# Reading a predicted minibinder interface on a DinB family protein

The target is a DinB family protein from Bacillales, possibly one domain of a longer chain. The binder is an 87-residue minibinder built from three helices.

Target: MLNKFDELKNRMLKALAQMTDEQVNWRPGNTGHSVSTLIRHINGNIMERIHKGICNGDYTRNREEEFRPVYVSNADIEQMVMDQFQFVIDTIREMSEESLLETQLVRGRERTNVEILHQCAAHFSEHMGQILYIAKLCLKDEYTSTSI

Starting binder: HNELGLSPEELAELEREYAEYRRARREIMELLPRFKQAVAAGDEEEIQAAVLRINEIQMKIDDYEEPDDVLAEFNEALEAHIDAPDQ

Co-folded model of the target and the binder:
Amino acid sequence: MLNKFDELKNRMLKALAQMTDEQVNWRPGNTGHSVSTLIRHINGNIMERIHKGICNGDYTRNREEEFRPVYVSNADIEQMVMDQFQFVIDTIREMSEESLLETQLVRGRERTNVEILHQCAAHFSEHMGQILYIAKLCLKDEYTSTSI
Amino acid sequence: HNELGLSPEELAELEREYAEYRRARREIMELLPRFKQAVAAGDEEEIQAAVLRINEIQMKIDDYEEPDDVLAEFNEALEAHIDAPDQ
């Protein structure tokens, strides 16, 4: 689990390092979601499921605002990825076996914290695939693989 | 009976979200074999059309109770394509 979140962080940062401010805000077609939007959505999910759900922090999610086109710099998005994935990694490292088995309600069903973390990893992997594909579209021949 | 104690507006919102989820999932189920065929054929226009359509609709699947195996399978194929060496 920790290895997966570290991989996600590193691959996203490698993609962002190749992109300009304009490219991270580029929206495929009229209805597509930019790299910056997908990362802001990942951040909202981390805040809802982990900061609020596992760590009992304060957060009021506005999912619709995560998908609203907002121009953000590449530097700010890179910092968001670094900060949020480090928070996830640190949280998991500090959790006891008992804490991992504690439950919370997600859409009316009980979920253990470990189940929630696995779902987050899968969810963020799906967005990473989109992020990498958009980066490849923008960079074309200049794109450098993030799996290395 | 309203087991969750939700207002009529809250119930309607849940029902609408679930209908959107089911429609999006069905579309991804249809896109998956076409995407795999496009990857095998090197049909970059079809690859792009499928991926960008997923980009548009996958948010309807997000945060639902169970991991969606169809979207996970699509993403596995997409990552393999992205990571493959260029010809």

All structures and outcomes here are computed, not measured: they are what a structure prediction model expects, and real binding may differ.

In the starting model, helices 2 and 3 of the binder share the target's Y133. I47, Q48 and V51 reach it from helix 2, L78 and I82 from helix 3. Further along helix 2, L52 rests on P28, N55 meets G32, H33 and Q130, E56 hydrogen-bonds T31, and M59 lies on F67. The loop between the two helices is acidic and faces basic target residues: D62 and D63 pair with R63, D63 also with R61, and E66 with R109. On helix 3, N75 bonds the backbone of S125 and D83 pairs with R11. E17, on helix 1, pairs with R107.

Each variant below is compared with the running best, which at first is this starting design.

## Helices 2 and 3 around Y133

The first variant is N55S/I82W/D83Q. It ranks far worse than the running best. Before the change, N55 bonds Q130 and the backbone of H33, I82 packs against L132, Y133 and Y143, and D83 holds its salt bridge with R11. Afterwards the model finds no placement it trusts, so there are no new contacts to compare. Tryptophan's extra bulk may be hard to fit at 82, but the three replacements can't be separated.

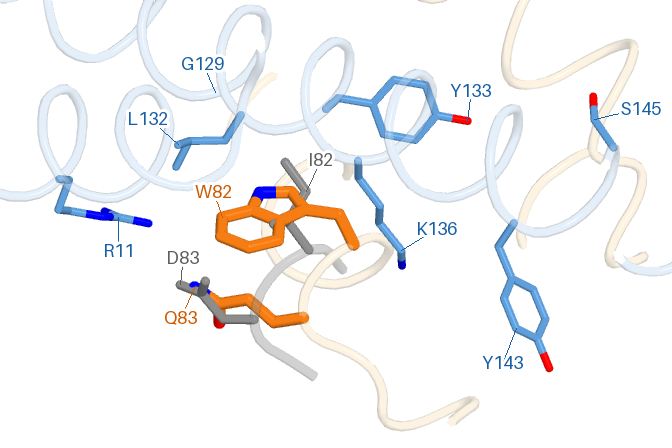
Close-up of I82W and D83Q on helix 3, old side chains gray and new ones orange, with target residues R11, G129, L132, Y133, K136, Y143 and S145 in blue. Only one of the repeated predictions is pictured each time, with dashes for its possible hydrogen bonds; only those that persist from model to model count as bonds in the text.

Q48G/E56F comes next, and it is predicted to be very harmful. Q48 packs on Y133 and L137 while its backbone bonds Y133; glycine keeps only the backbone bond. E56 loses its hydrogen bond to T31, and F56 makes just a faint contact with H33. The likely cost is side-chain contact given up at both positions, with no way to say which matters more.

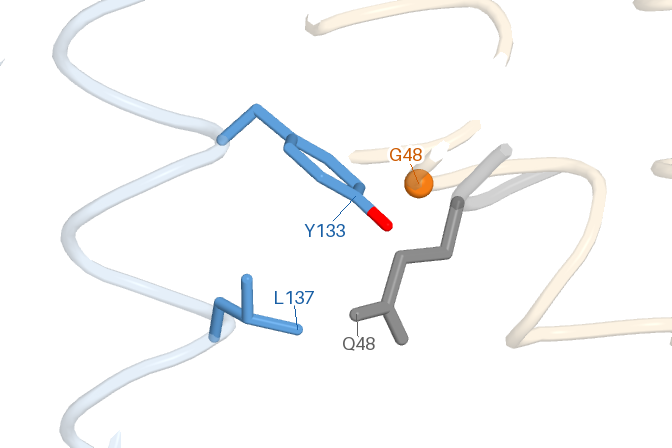
Close-up of Q48G on helix 2, with target residues Y133 and L137.

E44S/I54L is predicted to be harmless, ranking level with the running best, which stays in place. E44 only grazes Y133 and S44 has no lasting contact. I54 and L54 both skim Q130. Residues this marginal probably have little to lose, and leucine is close to isoleucine in size and greasiness.

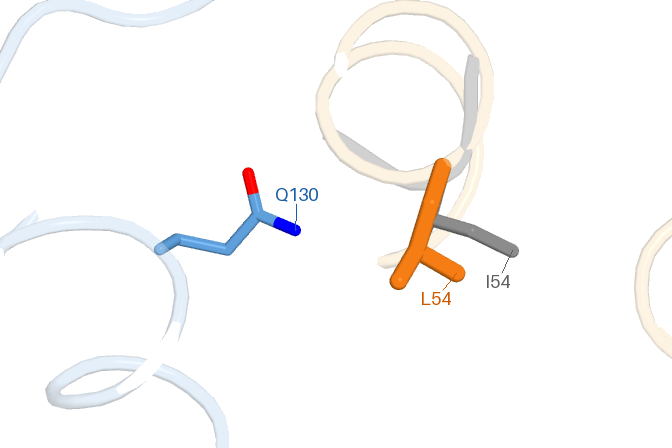
Close-up of I54L on helix 2, with target residue Q130.

## The middle of helix 2 and the charged contacts

V51E/Q58F is computed to be strongly unfavorable. This happens even though F58 gains contacts with H33, L38, F67 and H127, where Q58 had only weak ones. E51 still touches Y133, but it puts a charge where a greasy valine sat, which is a plausible cost. E17's salt bridge with R107 also disappears. More contact at one position evidently doesn't guarantee a better design.

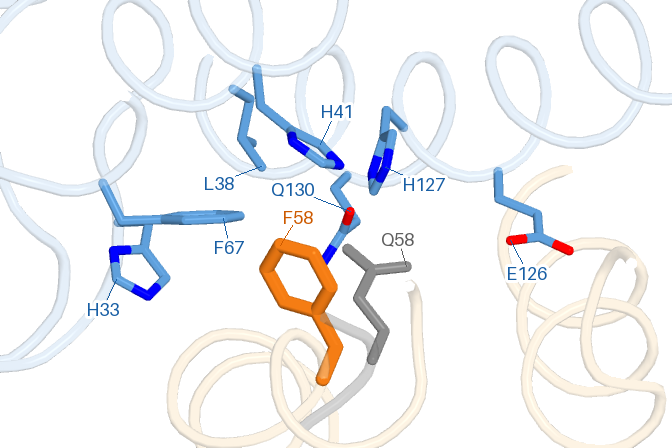
Close-up of Q58F on helix 2, with target residues H33, L38, H41, F67, E126, H127 and Q130.

E56Q/N75Q/D83E ranks worse. Q56 keeps the hydrogen bond to T31. Q75 packs on S125 and E126 but loses N75's bond to the S125 backbone. E83 leaves R11 for S145, while E79 picks up the bridge to R11. Glutamine and glutamate are each longer than the residues they replace at 75 and 83, so the polar groups probably no longer line up as before.

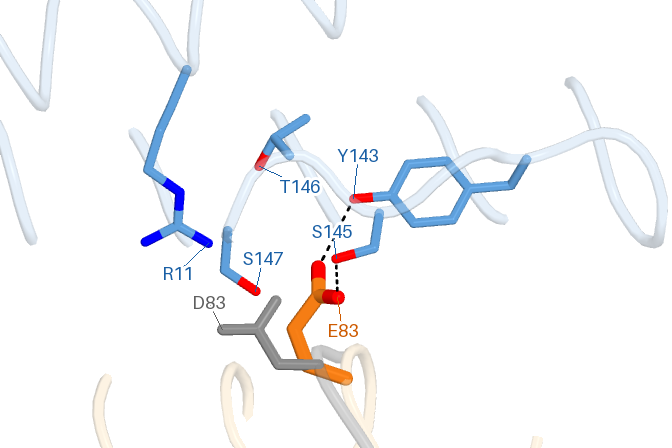
Close-up of D83E on helix 3, with target residues R11, Y143, S145, T146 and S147.

V51L/E66Q/D86G is predicted to be very harmful, and again the model settles on no reliable pose. In the running best, V51 packs on Y133, E66 pairs with R109, and D86 has no steady contact. Glutamine can't replace a full negative charge beside an arginine, which may contribute, but the contacts don't identify the culprit.

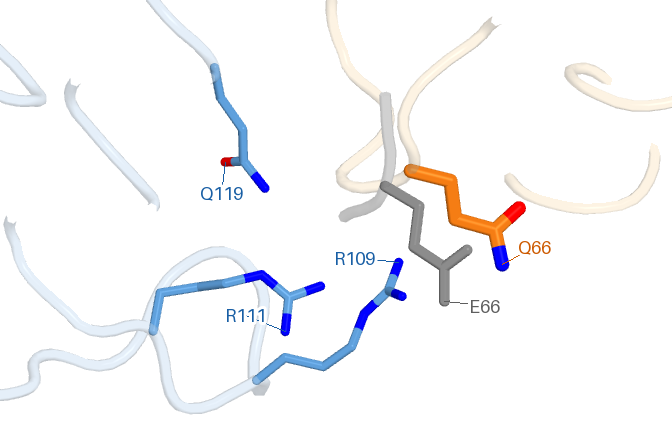
Close-up of E66Q in the loop, with target residues R109, R111 and Q119.

## The loop between helices 2 and 3

K60A/E65R ranks better, so both replacements are carried forward. K60 touches nothing steadily, and neither does A60. E65 meets Q119 only through its backbone, whereas R65 forms a salt bridge with the target's E126. Swapping an acid for a base beside an acidic residue is a sensible reason for the gain, though K60A comes along with it. M59 also gains contacts with H33 and L38.

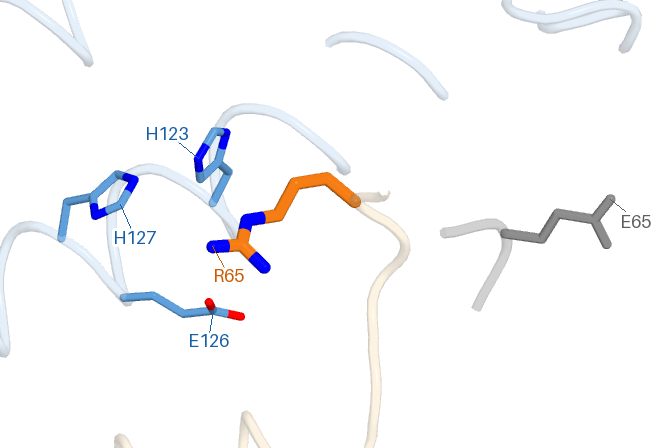
Close-up of E65R in the loop, the old binder laid onto the new pose, with target residues H123, E126 and H127.

On this new running best, E56H/D63Y is computed to be unfavorable. H56 only brushes T31 and H33. D63 has a salt bridge with R63; Y63 packs on R63 and R107 and keeps the backbone bond to R107, but has no charge to offer. Losing that charge next to arginines is a likely part of the cost. E17's bridge to R107 goes as well.

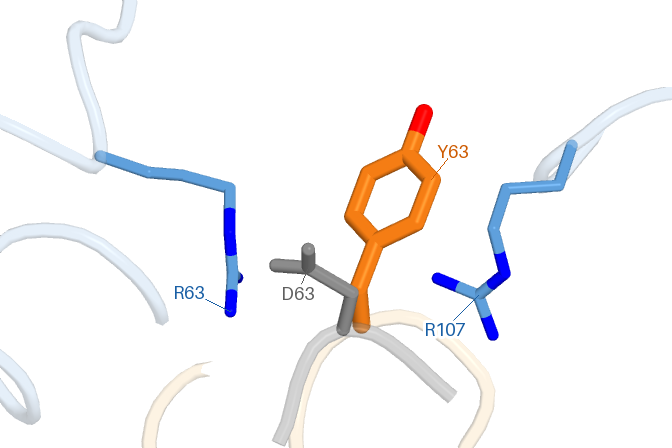
Close-up of D63Y in the loop, with target residues R63 and R107.

L52M/L78G ranks far worse. M52 still packs on P28, as L52 does. L78 packs on G129 and Y133, while G78 has no side chain to do so and is left with a backbone bond to Y133. The whole pose shifts. The missing greasy side chain at 78 is the plainer suspect, though L52M isn't cleared.

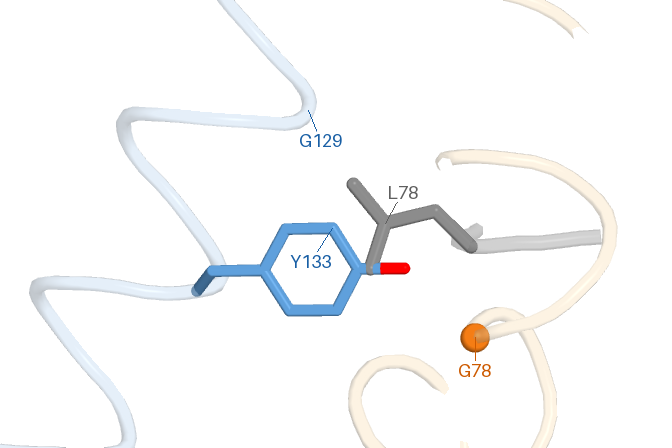
Close-up of L78G on helix 3, with target residues G129 and Y133.

E17R/R65V/N75L is predicted to be very harmful. R17 gives up the bridge to R107 and sits near R63, like charge beside like. V65 swaps the bridge with E126 for contact with Q119. L75 packs on S125 and E126 but can't make N75's side-chain bond to the S125 backbone. Lost charge pairing probably hurts, and all three positions lose a polar contact.

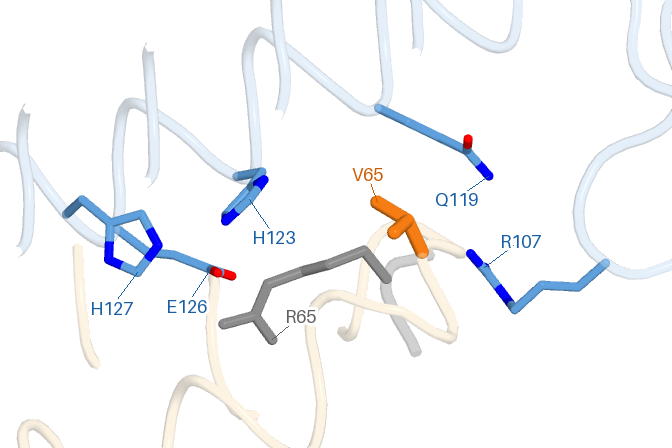
Close-up of R65V in the loop, with target residues R107, Q119, H123, E126 and H127.

## Helix 3 beside S125, and the surroundings of M59

N75L/D86S is computed to be strongly unfavorable. L75 again packs on S125 and E126 without the hydrogen bond to the S125 backbone. D86 sits near the target's D141, like charge near like, so its loss looks unlikely to be the problem. The suspicion falls on a greasy side chain replacing a polar one at 75, but the pair isn't split.

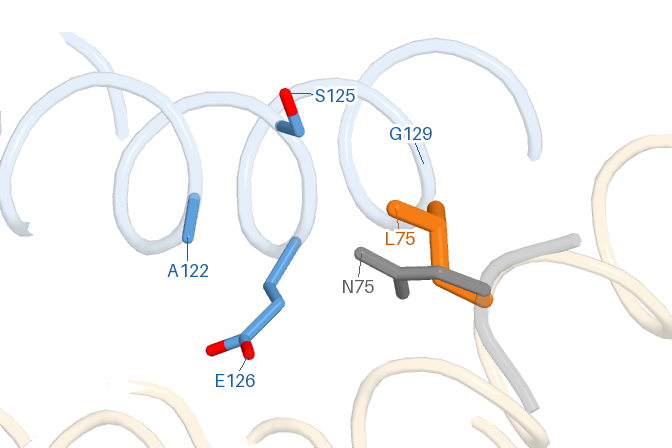
Close-up of N75L on helix 3, with target residues A122, S125, E126 and G129.

Y18M/L71N/L78I ranks far worse. Position 18 has no steady contact before or after, and N71 still packs on E126, as L71 does. I78 only grazes G129 and Q130 and loses Y133. Isoleucine is as greasy as leucine but shaped differently, so fit at 78 may be what suffers.

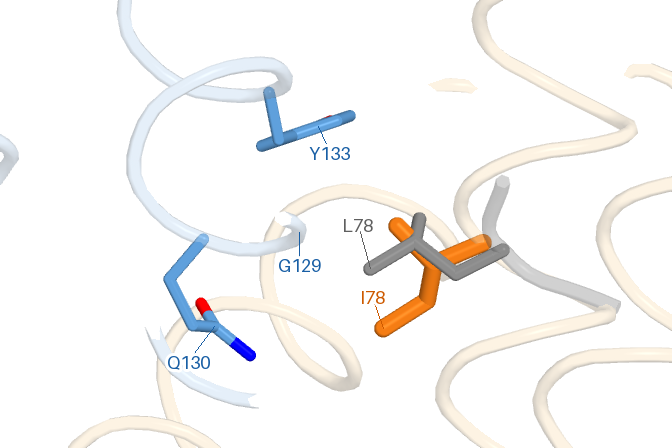
Close-up of L78I on helix 3, with target residues G129, Q130 and Y133.

E17Q/V51A/M59E is predicted to be very harmful. Q17 loses the bridge to R107, and A51 still packs on Y133 with a smaller side chain. M59 lies against H33, L38, F67 and H127; E59 keeps only F67 and adds a backbone bond to R63. A charged side chain is a poor match for greasy L38 and F67, one likely cost among several.

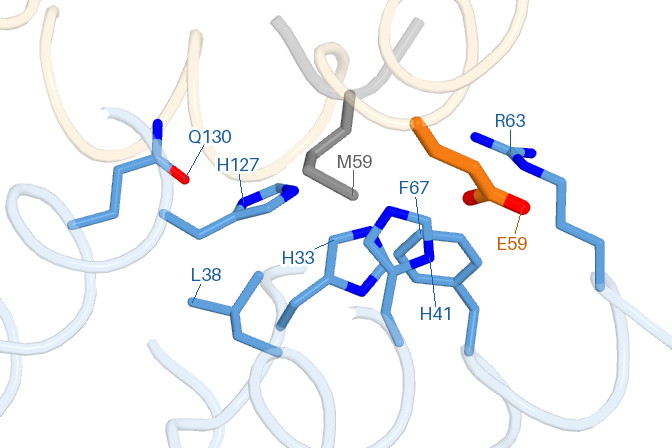
Close-up of M59E on helix 2, with target residues H33, L38, H41, R63, F67, H127 and Q130.

Y18L/M59Y ranks worse. L18 is as free of contact as Y18. Y59 packs on R63 and F67 but drops H33, L38 and H127. Tyrosine is bulky and rigid beside flexible methionine, which may explain why it covers less of this patch. P67 and E79 also lose contacts elsewhere.

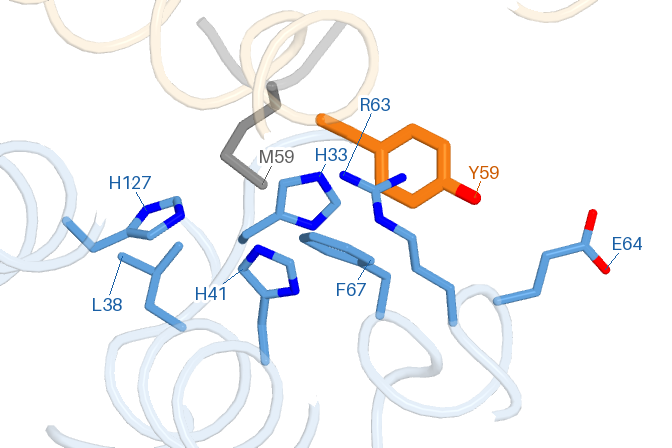
Close-up of M59Y on helix 2, with target residues H33, L38, H41, R63, E64, F67 and H127.

## Loop position 62 and the outer faces of the helices

P33A/D62S is predicted to be helpful, and both replacements join the running best. The direct contacts don't explain it. Position 33 touches nothing either way, and D62 gives up hydrogen bonds to H41, H123 and H127 and a salt bridge with R63, leaving S62 with no steady contact. Elsewhere L6 gains R107, L52 gains Y133 and Y64 gains R49, but whether these account for the improvement is unclear.

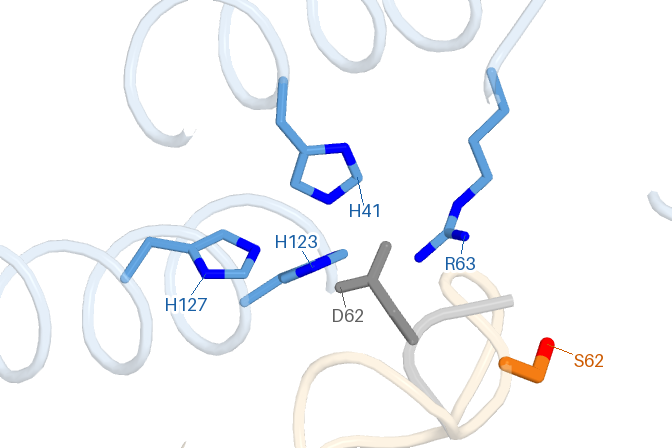
Close-up of D62S in the loop, with target residues H41, R63, H123 and H127.

I47Y/E66S/N75H ranks far worse than this updated design. I47 brushes Y133, E66 pairs with R109 and R111 and bonds Q119, and N75 packs on E126. With the replacements in, no dependable pose emerges, so the contacts can't say which one is responsible.

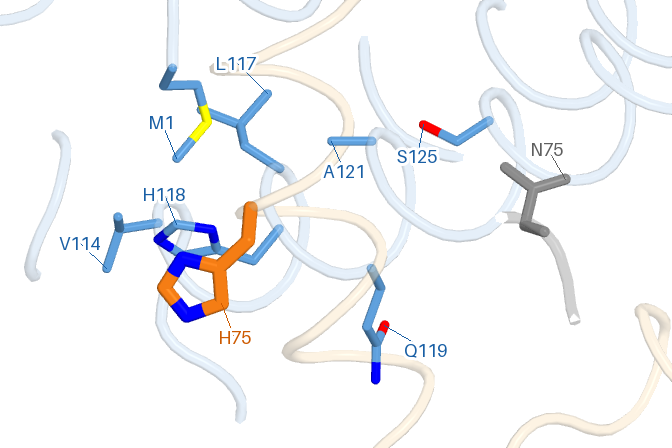
Close-up of N75H on helix 3, the variant laid onto the earlier design's pose, with target residues M1, V114, L117, H118, Q119, A121 and S125.

Y18R/N55G/E79L is computed to be favorable, and all three are kept. R18 lands near R109, a like-charge pairing that explains nothing good. G55 only skims Q130, where N55 packed. E79 trades its bridge with R11 for L79 packing on M128, greasy on greasy, which is the most readable gain. Helix 2 also picks up backbone bonds, from Q48 to Y133 and V51 to Q130.

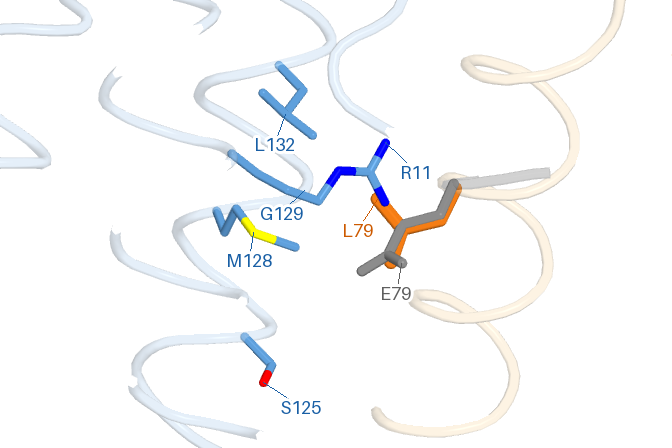
Close-up of E79L on helix 3, with target residues R11, S125, M128, G129 and L132.

I61L/E66G is predicted to be harmless, ranking about level, and the running best is unchanged. L61 keeps the backbone bond to R63. G66 loses the salt bridge with R111 and the bond to Q119, yet the ranking hardly moves. Other contacts may compensate, but nothing in the model shows that directly.

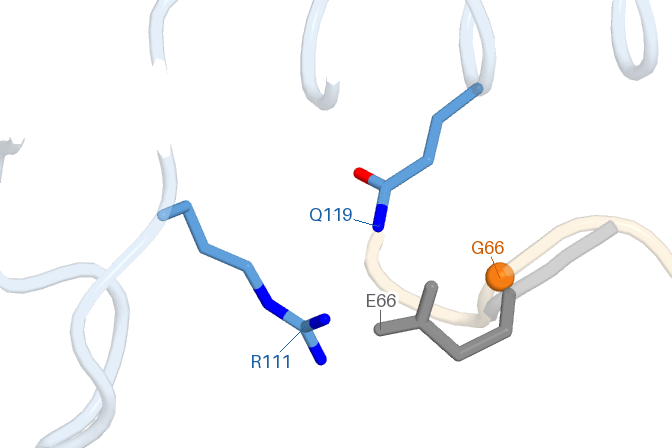
Close-up of E66G in the loop, with target residues R111 and Q119.

M59A/D83Q also makes no real difference to the ranking, so neither replacement is adopted. A59 keeps F67 and the backbone bond to R63 but loses H33, L38, H41 and H127. Q83 only grazes R11, where D83 had a salt bridge. Alanine is at least small and uncharged, which may be why this site tolerates it.

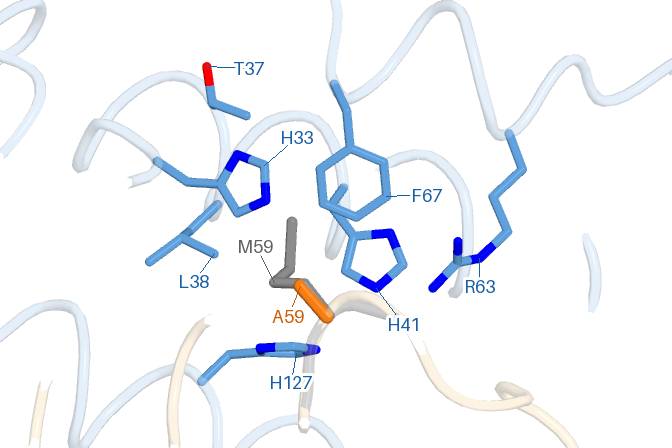
Close-up of M59A on helix 2, with target residues H33, T37, L38, H41, R63, F67 and H127.

## The best design, and what this target wants

The overall best is the design carrying K60A, E65R, P33A, D62S, Y18R, N55G and E79L. It is predicted to be far better than the start.

Best binder: HNELGLSPEELAELERERAEYRRARREIMELLARFKQAVAAGDEEEIQAAVLRIGEIQMAISDYREPDDVLAEFNEALLAHIDAPDQ

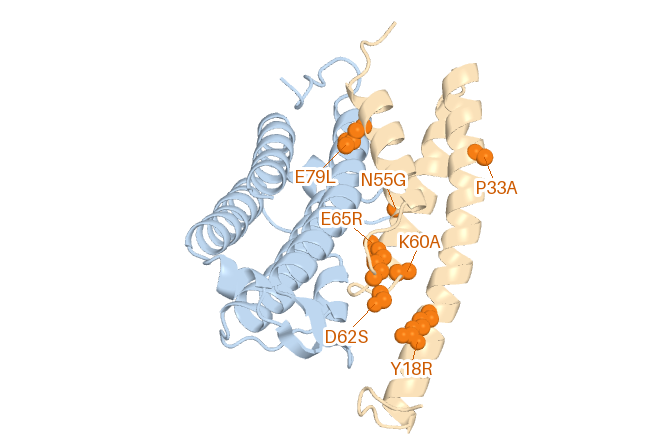
The whole final complex, target pale blue and binder pale orange, with the side chains that differ from the start as orange spheres.

The predictions favor a greasy center on Y133, formed by I47, V51, L78 and I82 with Q48 alongside. L78 is the firmest case: glycine and isoleucine both rank far worse there, though always with companions. V51 replaced by glutamate, leucine or alanine also falls far behind, again never alone. Keep both as they are, and be wary of tryptophan at 82.

N75 looks worth keeping for its side-chain bond to the S125 backbone; glutamine, leucine and histidine all appear in variants that rank worse. Every replacement of E56, near T31, does too.

Charge should complement the target. An acid at 17 suits R107, an acid at 63 suits R61 and R63, and a base at 65 suits E126. But not every charged contact is needed: D62S is part of an improvement, and variants with E66G or D83Q can hold level. At 79, leucine on M128 is compatible with the best design.

M59 covers a broad patch, yet alanine is tolerated alongside D83Q. The safer reading is to avoid glutamate or tyrosine there, not to insist on methionine.

Above all, avoid judging by contact alone. Extra packing at F58 accompanies a far worse ranking, and lost contacts at 62 accompany a better one. Since most replacements were tried together, single-position lessons remain tentative.